Interviewer: How does an antibody grip a patch where greasy side chains lie among charged ones, beside a loop with exposed backbone? That is the problem on PcfK-like protein.

The target sequence is: MIDKAIAKLTEEMMKTDDPAIRAIEEHLTKRCTSIAVAEKLLDPEKTLKGALDAMRTEAKKRIINGVGVIPPDEGFRIVEGYFGISEIKETKQEQDNINVLDLI

The starting antibody Fv is: VH: QVQLVQSGAEVKKPGSSVKVSCKASGYTFFFDFIHWVRQAPGQGLEWIGWIVPGLDLIEYNEKFKGKATITADESTNTAYMELSSLRSEDTAVYYCARQPIFGYPKYWGQGTLVTVSS VL: DIQMTQSPSTLSASVGDRVTITCRSSQSIDYGDYGNILEWYQQKPGKAPKLLIYKASTLQSGVPARFSGSGSGTEFTLTISSLQPDDFATYYCFQSLNTIATFGQGTKVEVK

Structure prediction before any mutation:
């Protein structure tokens, strides 16, 4: 199931050259360490494009309310909320401080 | 690869206007901040404003309101900054910079020299 | 608006020196658990600025480890632990917390 979720994400990423989609895919691949997470990522109604659009919708709200910068960690938190995985306990910790969002 | 390519140098007379372009290649900037920054000869960097084209949001440094007009054209992936009523103190290099909406201004254009002389 | 004040305006140094540049903001630029929203840029004559550090202390990918940033609230420093020939340049702090962005006036690091 984990391999199926990662394959789905990789396939969606390969349909575009958008660096933001690549960064989201890389984050979710590292996050996908359990069957519970994989099951959520396999939802056919949820896509990398949809996750990016969720980030952009939230960004617009914050900018209108006077926030001139949104940290990359906040962006990934929004993505995880979109897939419904933000409350699922991590089974393995990975420390990737900043490298993924440097690609954006 | 993300690149920002700006229009070439301009020589202008006082009282005229100039429009500097900033074209993104290798990436669509529609949902990014595109900043404009100037640097007068021998001087520091000065922020002019930004646009987020896909959100229809624009913000200016108060000093440049009425002087600078920032626009974008999604169909050509190009941002513009127009300076009106040019004076000699508007002589500067003008930069565009891309800030991803969840990030920091990392990518810069090469700069456009605008010279205002009588 | 948040004003940014750098010191010194000019700094003469030799290769191998430890260099420290300070930047003060007129009000706190703290963004809670995500730290301080302050960037450091390096600029060489005729070139566009290059991002060195973001969030006050996070090193941009590809920037040498001799560069570091520290500080919080209203006072920030950029440190070059052992100055190299490639480091003679002008350095700027930058903030963008409240949609209005501001540069410091710059610090030129030149050969002693």
């Amino acid at each position: 199931m984990i391999d199926k979720a990662i394959a789905k994400l990789t396939e969606e990423m390969m349909k575009t050259d958008d660096p933001a989609i690549r960064a989201i895919e890389e984050h979710l691949t590292k996050r996908c360490t359990s069957i519970a997470v994989a099951e959520k990522l396999l939802d056919p109604e949820k896509t990398l494009k949809g996750a990016l659009d969720a980030m952009r919708t939230e960004a617009k709200k914050r900018i209108i309310n006077g926030v001139g910068v949104i940290p990359p960690d906040e962006g990934f938190r929004i993505v995880e909320g979109y897939f419904g995985i933000s409350e699922i306990k991590e089974t393995k910790q990975e420390q990737d401080n900043i490298n993924v969002l440097d690609l954006i | 690869q993300v690149q920002l390519v700006q229009s070439g140098a301009e020589v202008k007379k006082p009282g005229s206007s100039v429009k500097v372009s900033c074209k993104a290649s290798g990436y669509t900037f529609f949902f990014d901040f595109i900043h404009w920054v100037r640097q007068a000869p021998g001087q520091g960097l000065e922020w002019i404003g930004w646009i987020v084209p896909g959100l229809d949001l624009i913000e200016y440094n108060e000093k440049f309101k009425g002087k600078a007009t920032i626009t974008a054209d999604e169909s050509t992936n190009t941002a513009y900054m127009e300076l009106s009523s040019l004076r000699s103190e508007d002589t500067a290099v003008y930069y565009c910079a891309r800030q991803p909406i969840f990030g920091y201004p990392k990518y810069w254009g090469q700069g456009t020299l605008v010279t205002v002389s009588s | 608006d948040i004003q940014m004040t750098q010191s010194p305006s000019t700094l003469s140094a030799s290769v191998g020196d430890r260099v420290t540049i300070t930047c003060r903001s007129s009000q706190s630029i703290d963004y809670g658990d995500y730290g301080n929203i302050l960037e450091w840029y390096q600029q060489k004559p005729g070139k566009a600025p290059k991002l060195l550090i973001y969030k006050a202390s996070t090193l941009q990918s590809g920037v040498p480890a001799r560069f570091s940033g520290s500080g919080s609230g209203t006072e920030f420093t950029l440190t070059i632990s052992s100055l190299q020939p490639d480091d003679f340049a002008t350095y700027y702090c930058f903030q963008s917390l409240n949609t209005i962005a501001t540069f410091g006036q710059g610090t030129k690091v030149e050969v002693k």

Designer: It has to bury nonpolar surface without stranding polar groups. All structures and outcomes here come from computer modelling, not measurement. HC and LC mark the antibody's heavy and light chains, each numbered sequentially, and unmarked residues are the target's. Each round is compared with the parent, the best design so far.

Interviewer: What happens with glutamate in place of HC Leu57 and valine in place of LC Leu97?

Designer: The modelled interaction gets weaker. HC Leu57 rests against Ile63, and LC Leu97 makes a backbone hydrogen bond with Gly68. A charge may sit badly beside Ile63, but the variant's pose is uncertain.

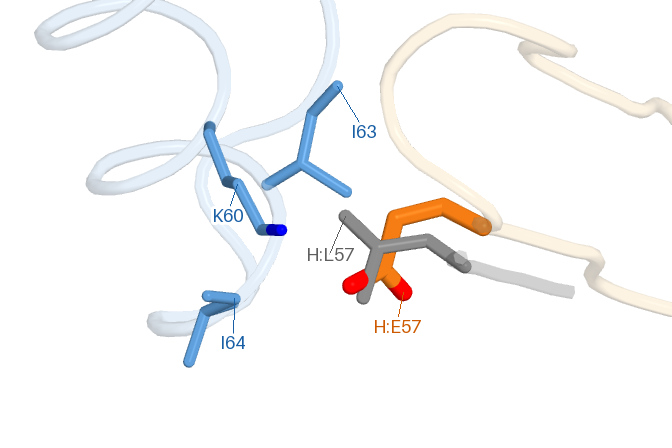
Glutamate in place of HC Leu57 near Lys60, Ile63 and Ile64, with the old side chain gray, the new one orange and target residues blue. Each close-up shows one of several predicted models, with close polar atoms joined by dashes; only those that persist from model to model count as bonds in the text.

Interviewer: And asparagine in place of HC Phe102, with isoleucine in place of LC Ser96?

Designer: That is a poorer predicted binder, with no reliable pose. LC Ser96 only grazes Gly68 and Val69, whereas HC Phe102 nestles among Met55, Ala59, Ile70, Gly75 and Ile78. A small amide probably cannot fill that nonpolar pocket.

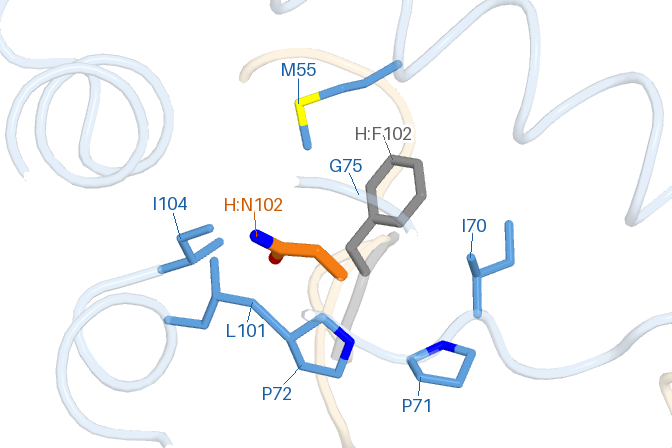
Asparagine in place of HC Phe102, overlaid on the parent's pose near Met55, Ile70 and Gly75.

Interviewer: What about leucine in place of HC Phe31 and valine in place of HC Val101's predecessor, HC Ile101?

Designer: The pair is expected to enhance affinity and becomes the parent. HC Leu31 keeps the ring's contact with Arg56 and adds Met55 and Ala59. HC Val101 keeps Ile63 and trades Ala59 for Ile70, including a backbone hydrogen bond. HC Phe30 gains Ala20 and Leu52, while HC Tyr27 leaves Pro19. Smaller side chains may let the loops settle closer.

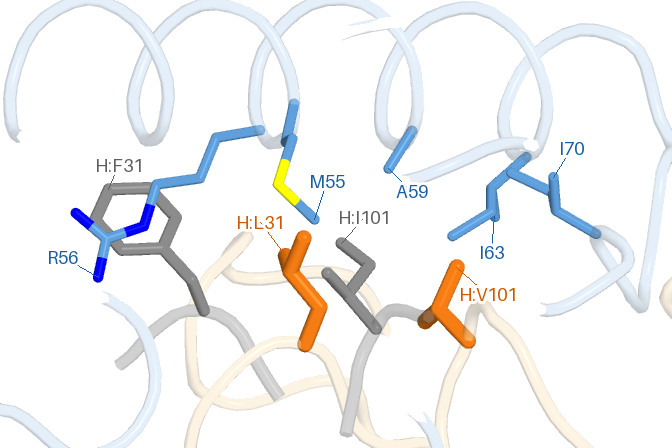
Leucine in place of HC Phe31 and valine in place of HC Ile101, with Met55, Arg56, Ala59, Ile63 and Ile70.

Interviewer: Valine in place of HC Leu31, and methionine in place of LC Leu97?

Designer: It scores below the parent. HC Val31 retains only Arg56, and LC Met97 lacks the Gly68 bond. HC Phe30 also loses Ala20 and Leu52, and HC Trp50 loses Ile63, so either mutation could be loosening the wider fit.

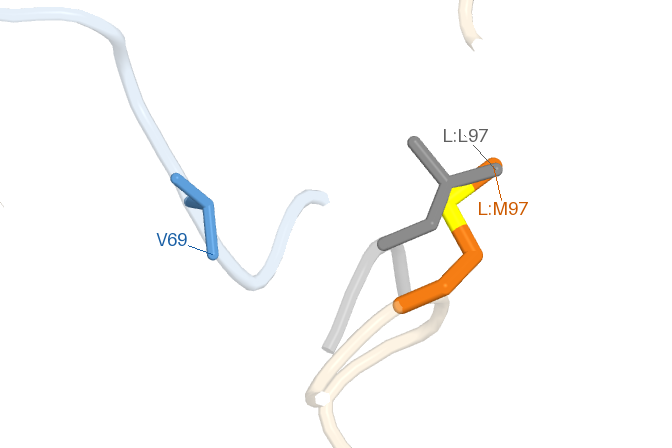
Methionine in place of LC Leu97, near Val69.

Interviewer: How about tyrosine in place of HC Leu31 and isoleucine in place of HC Val101?

Designer: Predicted binding is about unchanged, so the parent stays. HC Tyr31 touches only Arg56, and HC Ile101 swaps Ile70 for Ala59. HC Phe30 loses contacts as HC Tyr27 regains Pro19, which may offset the loss.

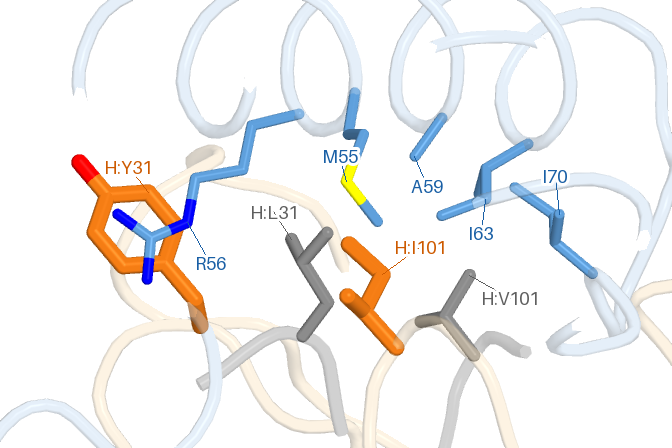
Tyrosine in place of HC Leu31 and isoleucine in place of HC Val101, with Met55, Arg56, Ala59, Ile63 and Ile70.

Interviewer: Valine in place of HC Leu57, with phenylalanine in place of HC Tyr107?

Designer: The modelled interaction gets much weaker, and the pose is doubtful. In the parent, HC Leu57 spans Lys60, Ile63 and Ile64, while HC Tyr107 just brushes Leu103. Valine may be too short to cover that stretch of helix.

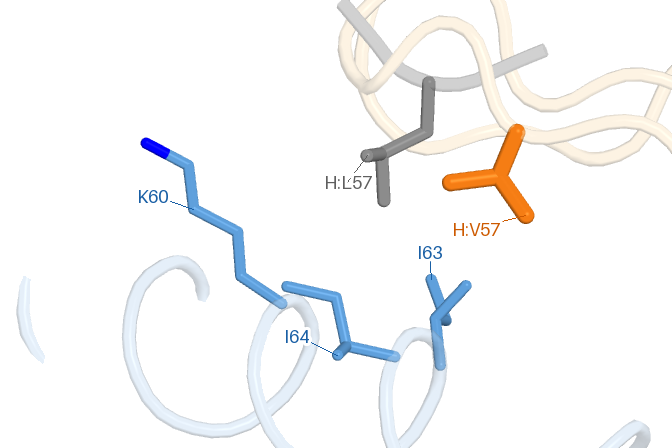
Valine in place of HC Leu57, near Lys60, Ile63 and Ile64.

Interviewer: What of glutamine in place of HC Phe33 and histidine in place of HC Gln99?

Designer: These are expected to hurt badly. HC Phe33 lies against Ile63 and Gly68, and HC Gln99 hydrogen-bonds to the Gly68 backbone. Nonpolar cover and hydrogen-bond geometry may both suffer, though no dependable pose shows it.

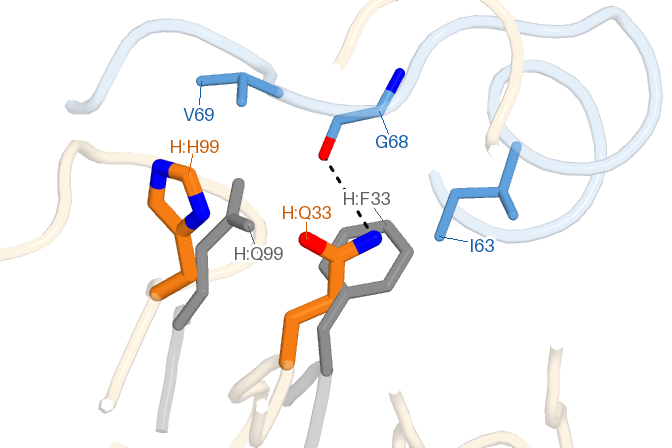
Glutamine in place of HC Phe33 and histidine in place of HC Gln99, with Ile63, Gly68 and Val69.

Interviewer: Leucine in place of HC Arg98, and valine in place of HC Tyr104?

Designer: The variant scores far below the parent and cannot be placed with confidence. HC Arg98 hydrogen-bonds to the Ile104 backbone, which a leucine side chain cannot do. Valine also offers Val69 less surface than the HC Tyr104 ring does.

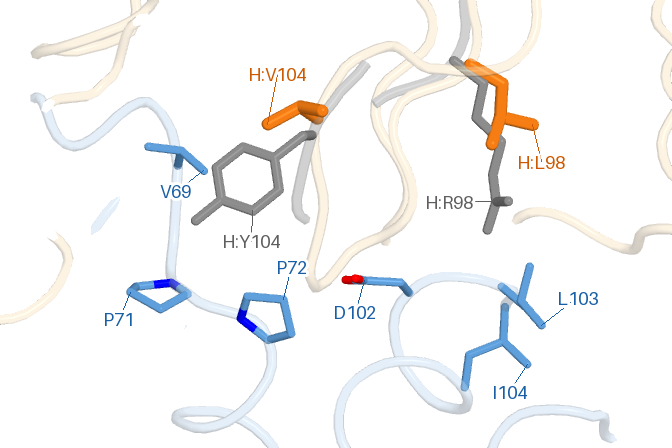
Leucine in place of HC Arg98 and valine in place of HC Tyr104, overlaid on the parent's pose near Val69 and Ile104.

Interviewer: And arginine in place of HC Tyr107, with glutamine in place of LC Leu97?

Designer: It scores about level, leaving the parent in place. HC Arg107 gives up only a glancing touch on Leu103. LC Gln97 preserves the Gly68 bond, which runs between backbones and evidently tolerates this polar side chain.

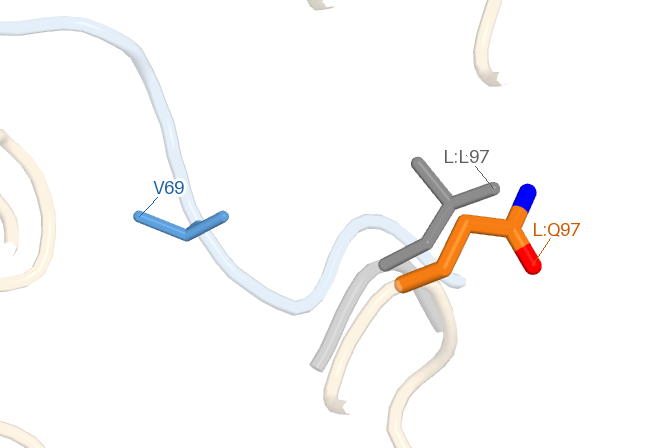
Glutamine in place of LC Leu97, near Val69.

Interviewer: Valine in place of HC Phe33, and tryptophan in place of LC Thr99?

Designer: That is a far poorer predicted binder, with an unsettled pose. LC Thr99 fits against Ile63 and Gly66, bonding to the latter backbone to backbone. Tryptophan may crowd that turn, while valine may leave a gap where HC Phe33 covers Ile63.

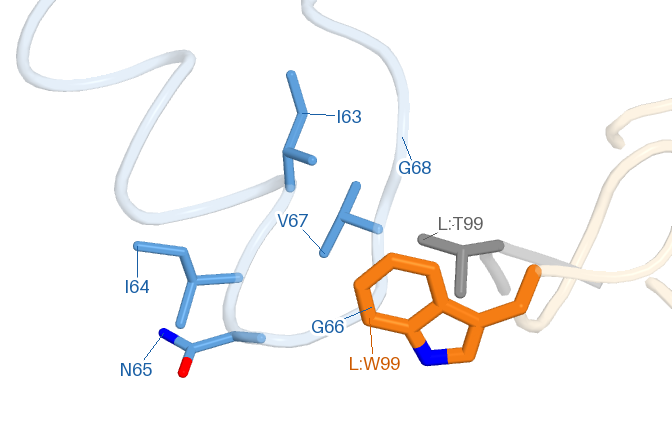
Tryptophan in place of LC Thr99, near Ile63, Gly66 and Val67.

Interviewer: How do serine in place of HC Phe33 and glutamine in place of HC Leu57 fare?

Designer: They are expected to reduce affinity. HC Ser33 makes no lasting contact, HC Gln57 keeps only Ile63, and HC Val101 loses Ile63 and Ile70, although HC Trp50 gains Gly68. Thinner nonpolar cover around Ile63 is a plausible cause.

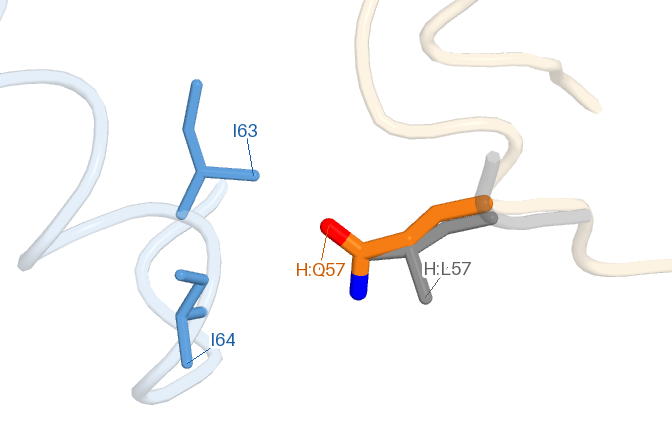
Glutamine in place of HC Leu57 near Ile63 and Ile64, with the parent overlaid on the new pose.

Interviewer: Proline in place of HC Asp32, with tryptophan in place of HC Tyr107?

Designer: The modelled interaction weakens sharply, and no trustworthy pose emerges. HC Asp32 has no stable target contact and HC Tyr107 hardly any, so contacts don't explain it. Proline might distort the first HC loop.

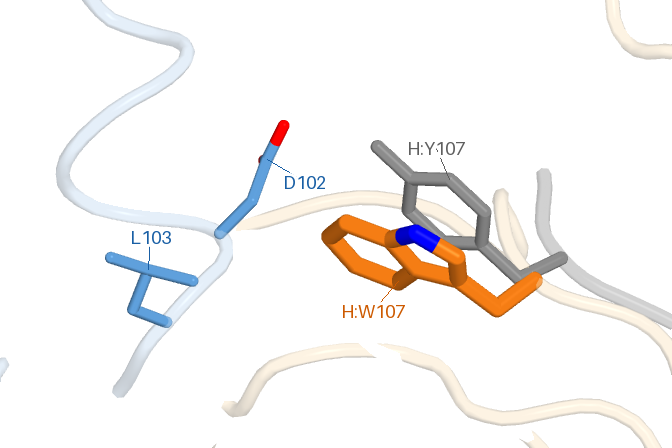
Tryptophan in place of HC Tyr107, near Asp102 and Leu103.

Interviewer: What about leucine in place of LC Ile29 and phenylalanine in place of LC Ser96?

Designer: The modelled interaction gets stronger, and both carry forward. Where serine only skims Gly68 and Val69, LC Phe96 presses on them and makes a backbone hydrogen bond with Val69. That may outweigh HC Phe33 and HC Gln99 losing Gly68, and HC Val101 losing its packing against Ile70. LC position 29 stays off the target, but could still contribute.

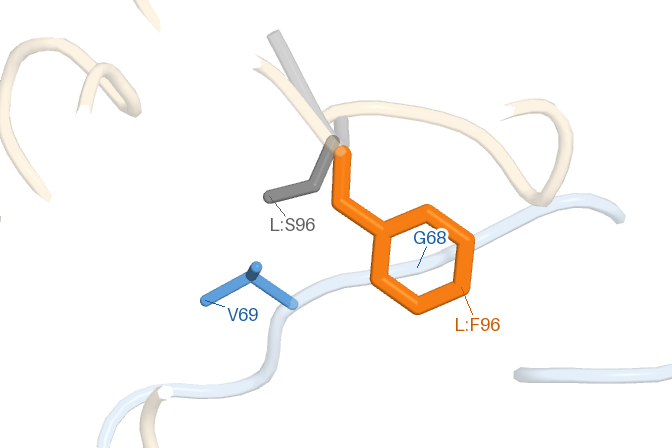
Phenylalanine in place of LC Ser96, with Gly68 and Val69.

Interviewer: Tyrosine in place of HC Asp32, and valine in place of LC Ile100?

Designer: This is a better predicted binder and the new parent. Neither position holds a steady target contact before or after. HC Leu31 even loses Met55 and Ala59, and HC Phe102 loses Glu74, so the contacts leave the gain unexplained.

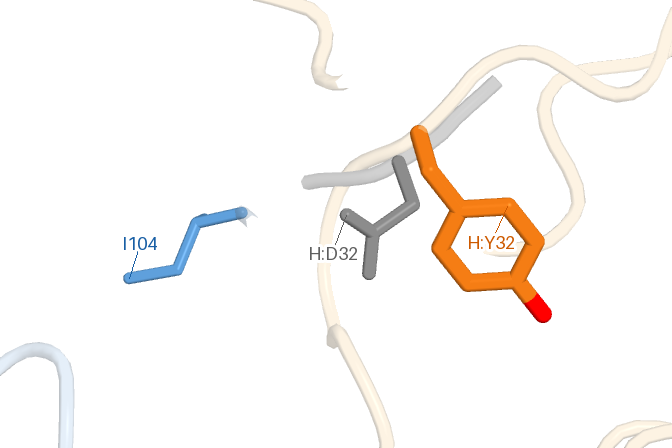
Tyrosine in place of HC Asp32, near Ile104.

Interviewer: And isoleucine in place of both HC Val101 and LC Leu29?

Designer: Restoring those starting residues is expected to hurt. HC position 101 still meets Ile63, and LC position 29 remains out of contact. HC Phe102 loses Ala59 and HC Leu55 its backbone hydrogen bond to Lys60, despite gains by HC Phe29 at Asp102 and HC Gly54 at Arg56. A shift in seating seems likely.

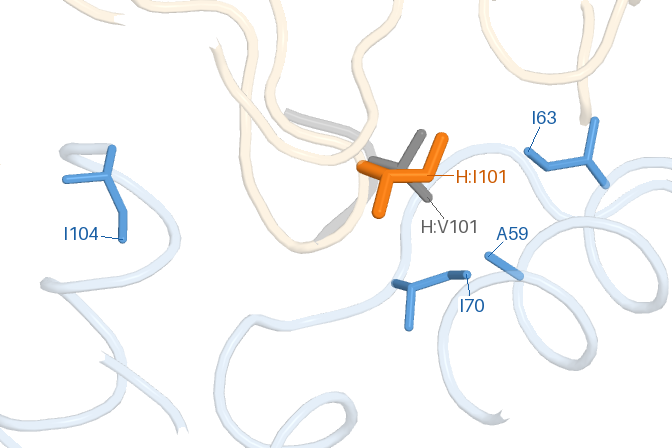
Isoleucine in place of HC Val101, with Ala59, Ile63 and Ile70.

Interviewer: Which design comes out best?

Designer: The one carrying HC Leu31, HC Tyr32, HC Val101, LC Leu29, LC Phe96 and LC Val100. It scores far above the start, with a confidently modelled interface.

Its sequence is: VH: QVQLVQSGAEVKKPGSSVKVSCKASGYTFFLYFIHWVRQAPGQGLEWIGWIVPGLDLIEYNEKFKGKATITADESTNTAYMELSSLRSEDTAVYYCARQPVFGYPKYWGQGTLVTVSS VL: DIQMTQSPSTLSASVGDRVTITCRSSQSLDYGDYGNILEWYQQKPGKAPKLLIYKASTLQSGVPARFSGSGSGTEFTLTISSLQPDDFATYYCFQFLNTVATFGQGTKVEVK

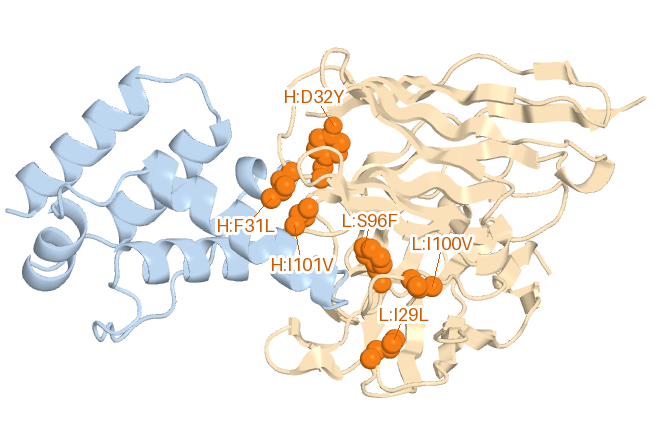
The whole final complex, with the target pale blue, the binder pale orange and side chains that differ from the start as orange spheres.

Interviewer: So what does this target want?

Designer: Mutations come in pairs, so single positions are inferences, but the predictions favor a nonpolar core. An aromatic HC Phe102 fills the pocket between Met55, Ile70 and Ile78. HC Phe33, HC Trp50, HC Leu57 and a compact HC Val101 surround Ile63, while HC Phe30 and HC Leu31 lie against Arg56.

Along the target's loop, they favor rings at LC Phe96 and HC Tyr104 against Val69, a small LC Thr99, and backbone hydrogen bonds from LC Phe96, LC Leu97 and HC Gly103. Charge pairing, such as HC Lys106 with Asp102, sits toward the edge.

They argue against polar or shortened side chains at HC positions 33, 57 and 102, and more tentatively against bulk at LC position 99 or proline at HC position 32.